Designing a minibinder against an ArsR/SmtB family transcription factor

The target is an ArsR/SmtB family transcription factor from Micrococcaceae.

Target sequence: MVSPIRIVQTWPQEVDMALSAFGNPARLEVLCFLHDHGPSYFGNILEGVGSSPSSLARTLKFLEQDLGVITGDVPLGERKGRAPRYSLNEDKVRKAINGLRTRLLD

Starting binder sequence: MELYEYLENIIYKLEEYIDDGEEELANKLISFIFENYSPETIVEIALMLLFLGESTDAYFAFLKAMKEAAKNSEIYKEALKRYFDRVYEELEQ

Co-folded model of the target and the binder:
Amino acid sequence: MVSPIRIVQTWPQEVDMALSAFGNPARLEVLCFLHDHGPSYFGNILEGVGSSPSSLARTLKFLEQDLGVITGDVPLGERKGRAPRYSLNEDKVRKAINGLRTRLLD
Amino acid sequence: MELYEYLENIIYKLEEYIDDGEEELANKLISFIFENYSPETIVEIALMLLFLGESTDAYFAFLKAMKEAAKNSEIYKEALKRYFDRVYEELEQ
Repeated sequence: MVSPIRIVQTWPQEVDMALSAFGNPARLEVLCFLHDHGPSYFGNILEGVGSSPSSLARTLKFLEQDLGVITGDVPLGERKGRAPRYSLNEDKVRKAINGLRTRLLD
Repeated sequence: MELYEYLENIIYKLEEYIDDGEEELANKLISFIFENYSPETIVEIALMLLFLGESTDAYFAFLKAMKEAAKNSEIYKEALKRYFDRVYEELEQ
């Protein structure tokens, strides 16, 4: 008989989102940039953060497509010919922050 | 002149031309890229097509252009090798 496998660090979804978005300095830098400057094109973000173009591209993909904590103003799949402006998804960010607050303080 | 601020626009324009069958415009845009960006930036563009691109055809067209450049230039042979090294390094992140 095999003992039950316990998955270590199974967090509520909002806490997992916070760890993924806020626990990585490059990702947090992008989120802070968008908070500070509002909707911004890739090139504007690139000038304001310390990432190479390809690293920023990977970060934006992850933040938008995997987490949804940023949103481009052109829908995914419809961007040929049209670069989006990226914006912070405040509702998702608030949920991630509230998840941390609840787990740690409530 | 390297216009880093427009890289995402360039990528999505290339994808539009390729997917819409505008071969002459696509070829002109690829030529423009190779004439105006350093080999290092061309590697970045290929990685951006890999990560943010929405067109497999555009990605392979650009990679084909890099391979063709590499046949005739040690600079681009090194860039192509660097591209594959960068793909491996990105898998480690």

All structures and effects on binding described here are a model's predictions, plausible but not measured.

The first candidate carried the binder substitutions E2N/E5D. E2 had no steady contact, while E5 rested on the target's G43, near the like charge of its E47. The pair came out behind the starting design in the prediction and was dropped. N2 hydrogen-bonded to the target's G43 backbone and E47, and D5 also bonded to G43, but the binder's L7 left target P53 and its E8 left target Y86. Those losses may have outweighed the new bonds.

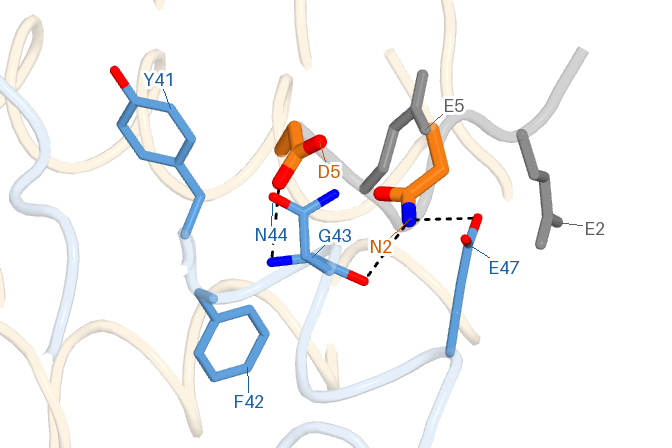
E2N/E5D near target G43 and E47, with old side chains in gray, new ones in orange and target residues in blue. Dashes in these pictures mark polar contacts in a single prediction; the description keeps to bonds found in a majority of the models.

Next came E8V/E16S, both in the binder's first helix. E8 had lain against the target's F42, A83 and Y86, hydrogen-bonding to Y86, and E16 against the target's K80 and G81. The change was computed to be highly unfavorable. The binder could no longer be placed with confidence, leaving no contacts to show which substitution mattered.

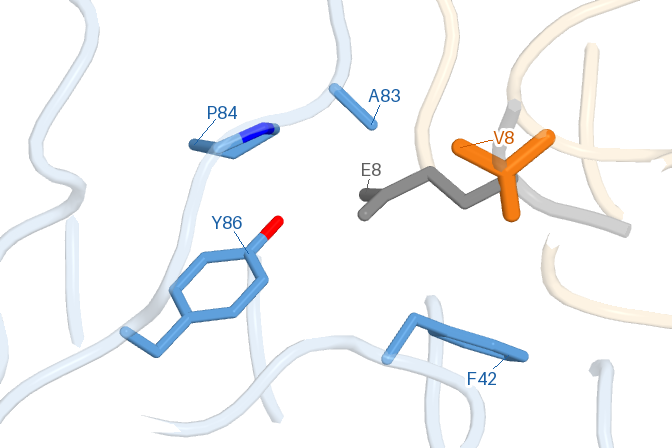
E8V beside target F42, A83 and Y86.

L7M/E15L altered the same helix, where L7 touched the target's P53 and E15 only grazed its K80. The modelled interface deteriorated sharply, and no reliable binding arrangement emerged. Removing an acid near a lysine may have hurt, as may the more flexible methionine.

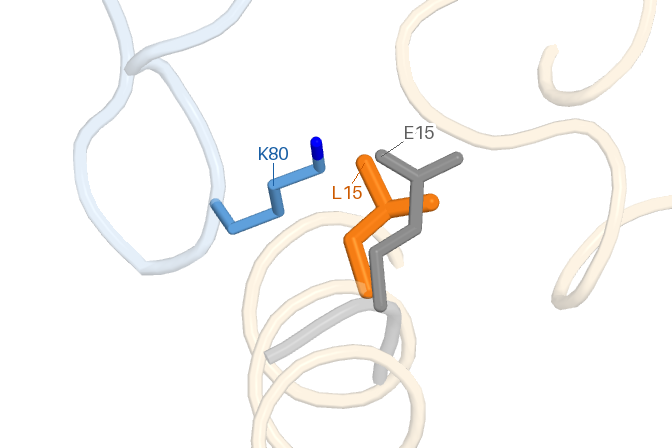
E15L beside target K80.

E8V/L49A again replaced the glutamate on the target's F42, A83 and Y86, along with a third-helix leucine that had no steady contact. This candidate was expected to be a stronger binder and became the best design so far. V8 touched only target F42, and A49 stayed off the target. The binder's Y4 took over from L7 on target P53, and its E2 moved up against target E47. A small hydrophobic side chain plausibly suits the F42 ring better than a charged one, although L49A may share the credit. Evidently the bond to Y86 was dispensable.

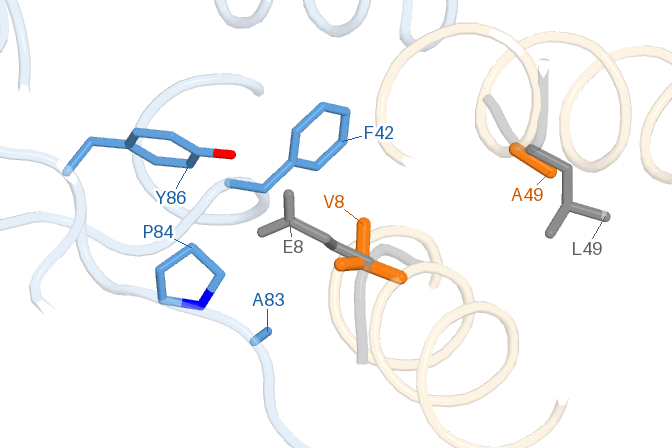
E8V/L49A, with target F42, A83 and Y86.

On this new background, E5S/K13N was tried. E5 now lay against the target's Y41 and hydrogen-bonded to the backbone of its F42 and G43, while K13 brushed target G81. The substitutions were expected to reduce affinity. S5 kept only the G43 bond, N13 remained marginal, and the binder's Y12 lost target R82. Serine was probably too short to span the glutamate's partners.

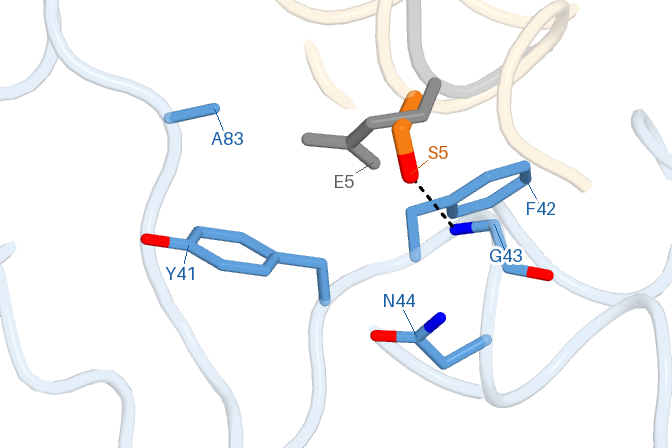
E5S beside target Y41, F42 and G43.

Y4H/L52I changed two residues on the target's hydrophobic patch, where Y4 covered F42, L46 and P53, and L52 covered F42 and A57. It came out far behind in the prediction. H4 kept the same neighbors, but I52 lost target F42, and the binder's Y12 lost target R82. A smaller, more polar ring and a side chain branched nearer the backbone may both have covered this patch less well.

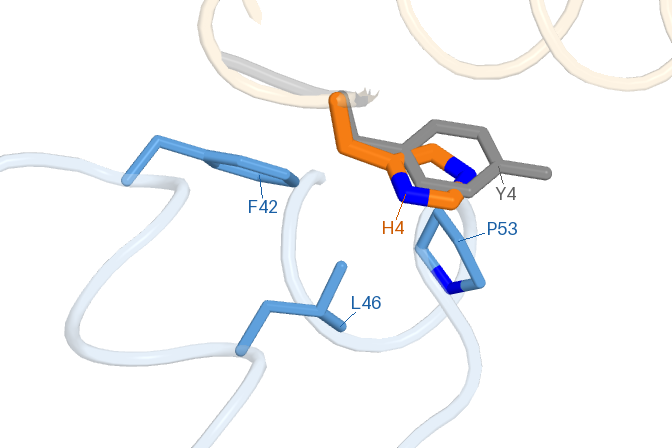
Y4H beside target F42, L46 and P53.

In E15S/E44V, the residues replaced were E15, at the fringe of target K80, and E44, which hydrogen-bonded to the backbone and side chain of target S54. The result was computed to be very unfavorable, and the binder's position became uncertain. Valine's side chain cannot hydrogen-bond, and the pair removed two acids facing a largely basic surface, either of which could have mattered.

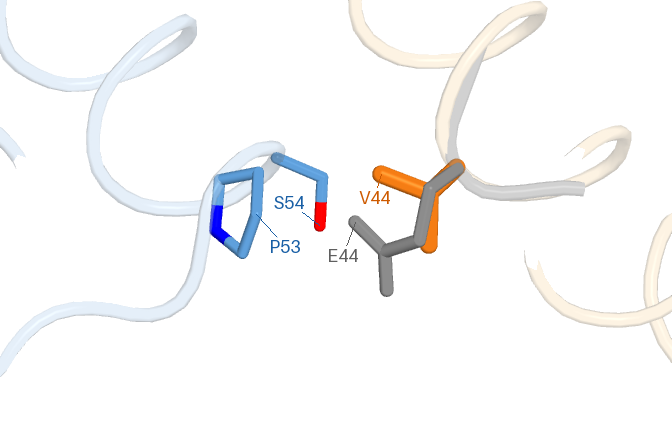
E44V laid onto the earlier design's pose, beside target P53 and S54.

E2N/N9Q followed. E2 was pressed against the like-charged target E47, and N9 lightly touched the target's R82 and A83. The modelled interface improved, and both substitutions were carried forward. N2 hydrogen-bonded to the target's E47 and G43 backbone, while Q9 only brushed A83. Trading repulsion for a neutral hydrogen-bond donor is a likely explanation. E2N had fared differently in the first candidate, but there it came with E5D and started from a glutamate with no steady contact.

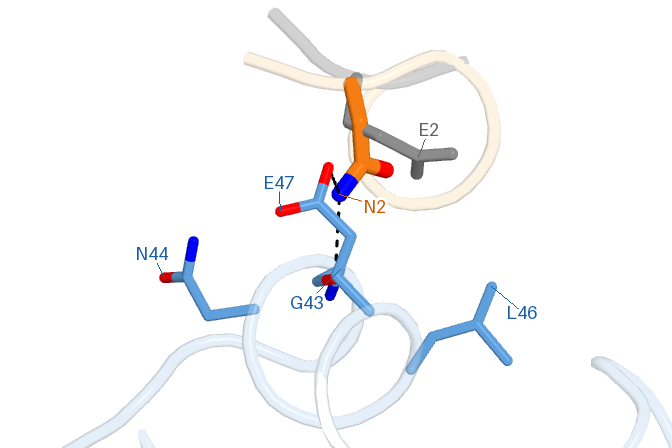
E2N beside target G43 and E47.

E54N/R86K involved two polar contacts. E54, in a binder loop, hydrogen-bonded to the backbone of the target's G77, E78 and R79, and R86 bonded to target S54. This candidate was expected to be a weaker binder. N54 kept the backbone bonds, but K86 hardly reached target S54, and the binder's E16 lost target G81. Lysine's shorter reach may have counted, as may the loss of negative charge near the target's R79 and K80.

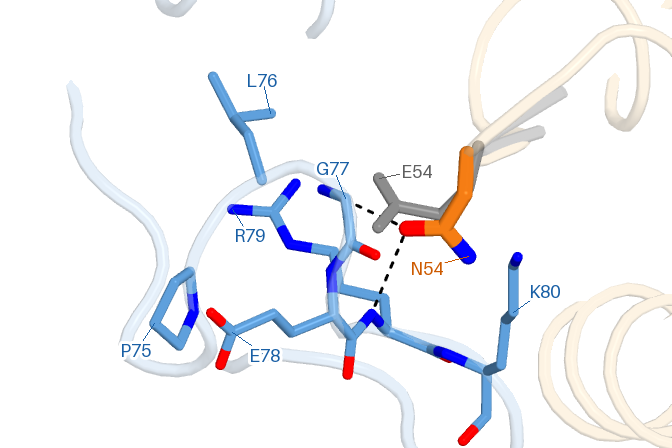
E54N beside target G77, E78, R79 and K80.

Q9D/E15Y replaced Q9, in faint contact with target A83, and E15, which by now rested on target K80. It was expected to reduce affinity greatly. D9 stayed peripheral and Y15 only skimmed K80. The binder's Y12 gained target P84 but lost K80, and its E54 lost bonds to target E78 and R79. A bulky ring in place of an acid may have unsettled the hold on this whole target loop.

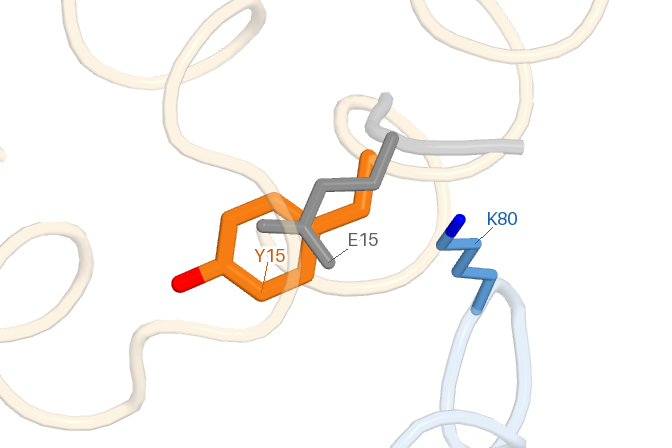
E15Y beside target K80.

Y12N/E44L changed two well-connected residues. Y12 lay along the target loop from R79 to A83, with a backbone-to-backbone hydrogen bond to G81, and E44 touched target P53 and bonded to target S54. The modelled interface deteriorated badly, with no dependable placement of the binder. Asparagine offers much less surface than tyrosine, and leucine has no polar tip, so either could have been responsible.

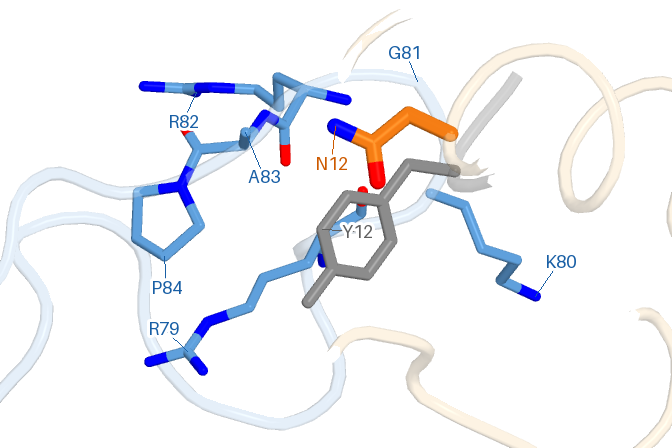
Y12N laid onto the earlier design's pose, beside target R79 to P84.

Y12D/E44Q revisited the same tyrosine on the target loop and the same glutamate at target S54. It too came out far behind in the prediction, without a trustworthy complex. Glutamine preserves glutamate's length and can hydrogen-bond, so the missing ring at position 12 or the missing charge at 44 seemed the likelier cause.

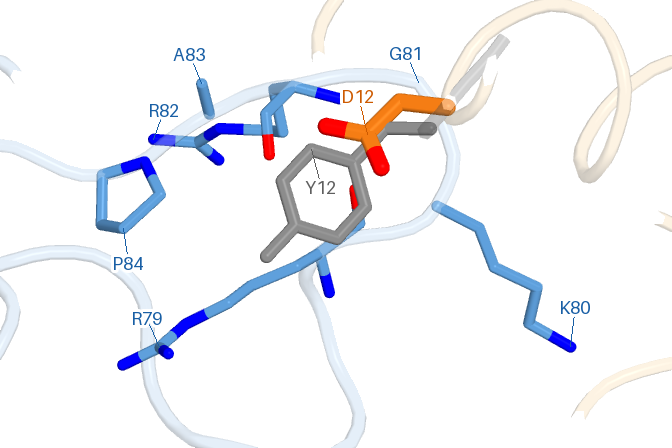
Y12D laid onto the earlier design's pose, beside target R79 to P84.

E44D/T56E shortened the acid at the target's P53 and S54 and replaced a fourth-helix threonine with no steady contact. The pair was computed to be favorable and became the best design so far. D44 gave up both bonds to S54 and only grazed P53, and E56 made no steady contact, so the contacts do not explain the gain. Those bonds were evidently not essential. Negative charge may matter more, since valine, leucine and glutamine all removed it from position 44, whereas this candidate kept it and added another acid.

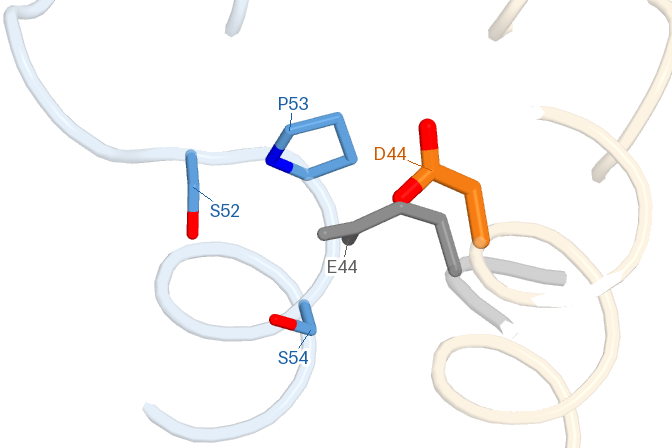
E44D beside target S52, P53 and S54.

Y6V/A46L changed two binder residues that had no steady contact with the target. The candidate was expected to be a much weaker binder. Neither new side chain engaged the target, yet the binder's F51 shifted from target K61 toward S54, and its E54 lost contact with target G77 and a bond to E78. Altered packing within the binder may have displaced these interface residues.

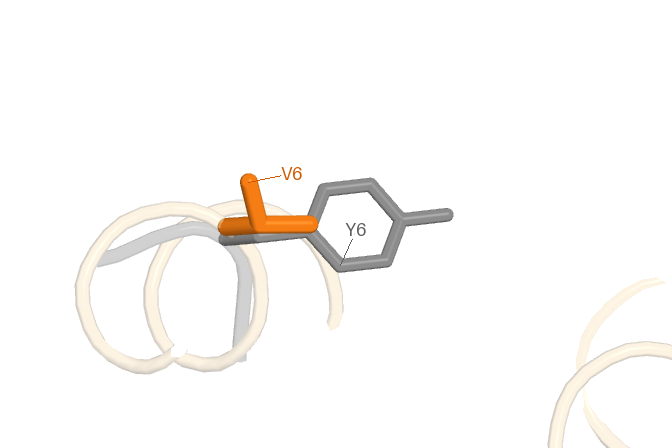
Y6V, with no target residue close enough to be drawn.

T41E/E54N combined a third-helix position lacking steady contact with the glutamate that held the target loop from G77 to K80. It was computed to be unfavorable. E41 found no partner, N54 bonded only to the backbone of target L76, and the binder's E16 lost target G81. An extra acid elsewhere apparently could not replace the one at this loop.

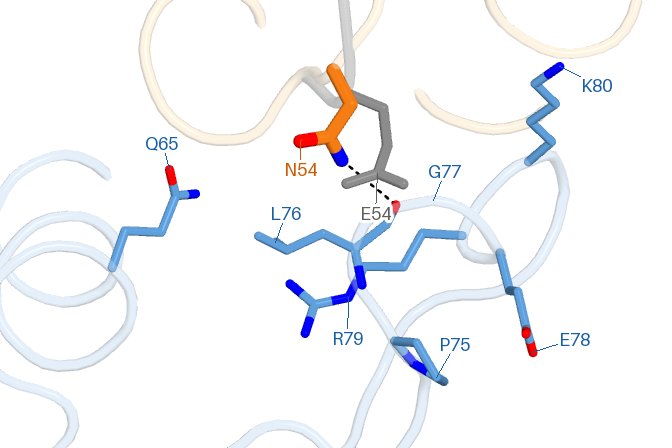
E54N beside target L76 to K80.

E16S/E54N removed two acids from that same target loop, E16 from K80 and G81, and E54 from G77 to K80. The modelled interface deteriorated severely. S16 retained only K80, and N54 just brushed target Q65 and L76. The binder also lost its D19 salt bridge to target K80, its R86 bond to target S54 and some N2 contact with target E47. Both candidates containing E16S suffered large predicted setbacks, suggesting that E16 helps secure the basic loop.

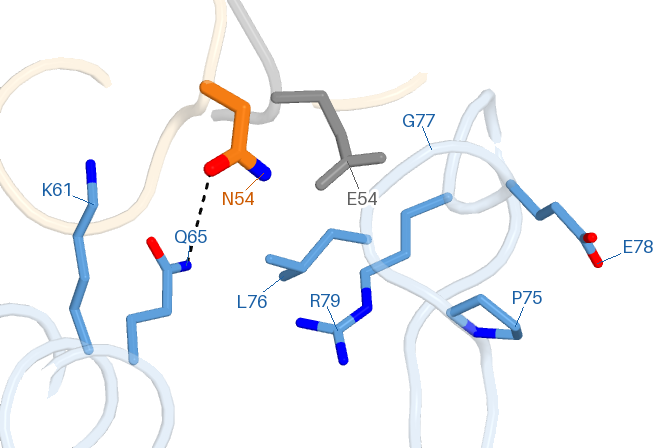
E54N with target Q65, L76, G77 and R79.

Q9D/L50F altered two marginal contacts, Q9 with target A83 and L50 with target K61. It came out behind in the prediction. D9 remained marginal and F50 had no steady contact. The binder's M48 and L52 gained target A57 and K61 respectively, but its N2 lost target G43, its Y4 lost target F42, and its E5 approached the like-charged target E47. A shift of the first helix may have cost more than the third helix gained.

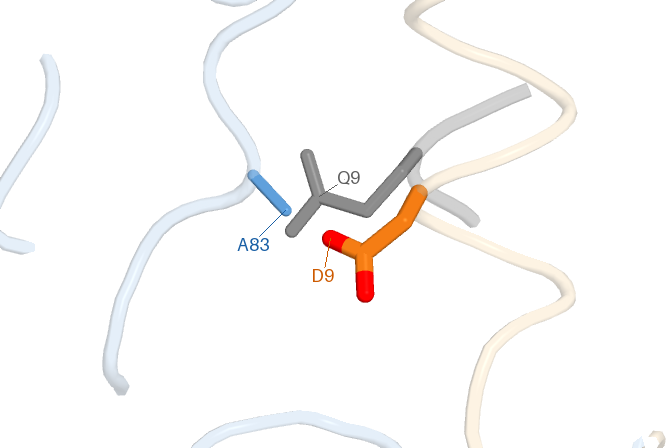
Q9D beside target A83.

E5D/E54N shortened both E5, on the target's Y41, F42 and G43, and E54, on the target loop from G77 to K80. The pair was expected to reduce affinity. D5 kept its contacts, but N54 held only target G77. Despite small gains elsewhere, the binder's E16 lost target G81 and its D19 loosened from target K80. Every candidate with E54N fell behind in the prediction, even when the backbone bonds survived, which suggests that glutamate's charge or reach matters here.

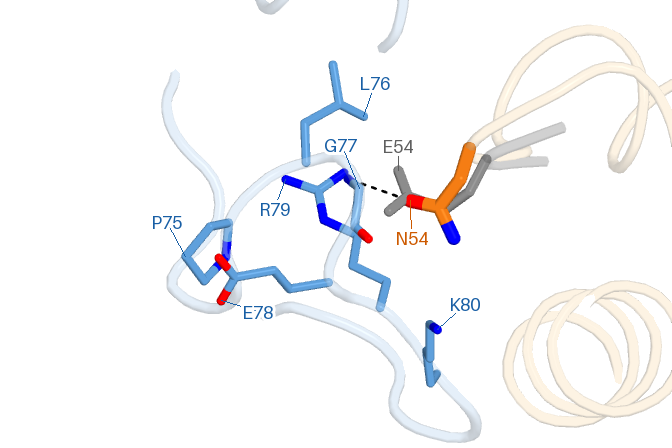
E54N beside target G77, E78, R79 and K80.

The best design overall carried E2N/E8V/N9Q/E44D/L49A/T56E. It came out far ahead of the starting design in the prediction, with a confidently modelled interface.

Final binder sequence: MNLYEYLVQIIYKLEEYIDDGEEELANKLISFIFENYSPETIVDIALMALFLGESEDAYFAFLKAMKEAAKNSEIYKEALKRYFDRVYEELEQ

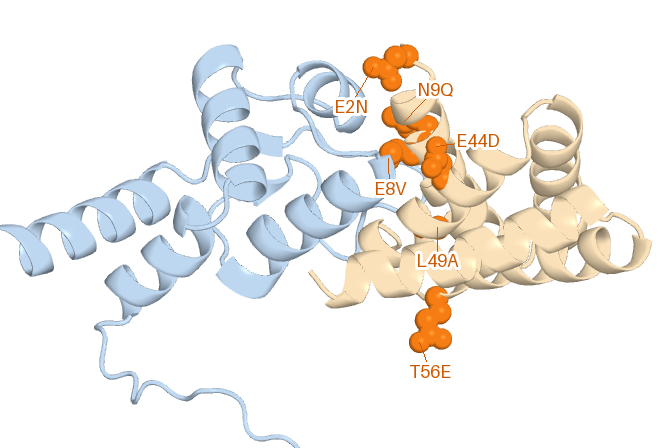
The final complex, with the target in pale blue, the binder in pale orange and side chains that differ from the start as orange spheres.

Since substitutions came in pairs, preferences at single positions remain inferences. The predictions favor hydrophobic cover for the target's F42, L46, P53 and A57, supplied by the binder's Y4, V8, M48 and L52. Beside the target's Y41, G43 and E47, they favor a neutral hydrogen-bond donor at binder position 2 and a long glutamate at 5. On the target loop from G77 to A83, they favor a large aromatic residue at binder position 12, with the acids E15, E16, D19 and E54 gathered around target K80.

Near the target's S54 and R58, the predictions favor a short acid at binder position 44 and arginine at 86. The binder's L47, F51 and E90 also contact this region, E90 through a salt bridge to R58, but were never varied. The predictions argue against placing an acid against target E47, removing acids near the basic loop, shrinking the binder's Y4 or Y12, and assuming that residues away from the interface, such as its Y6 and A46, can be changed freely.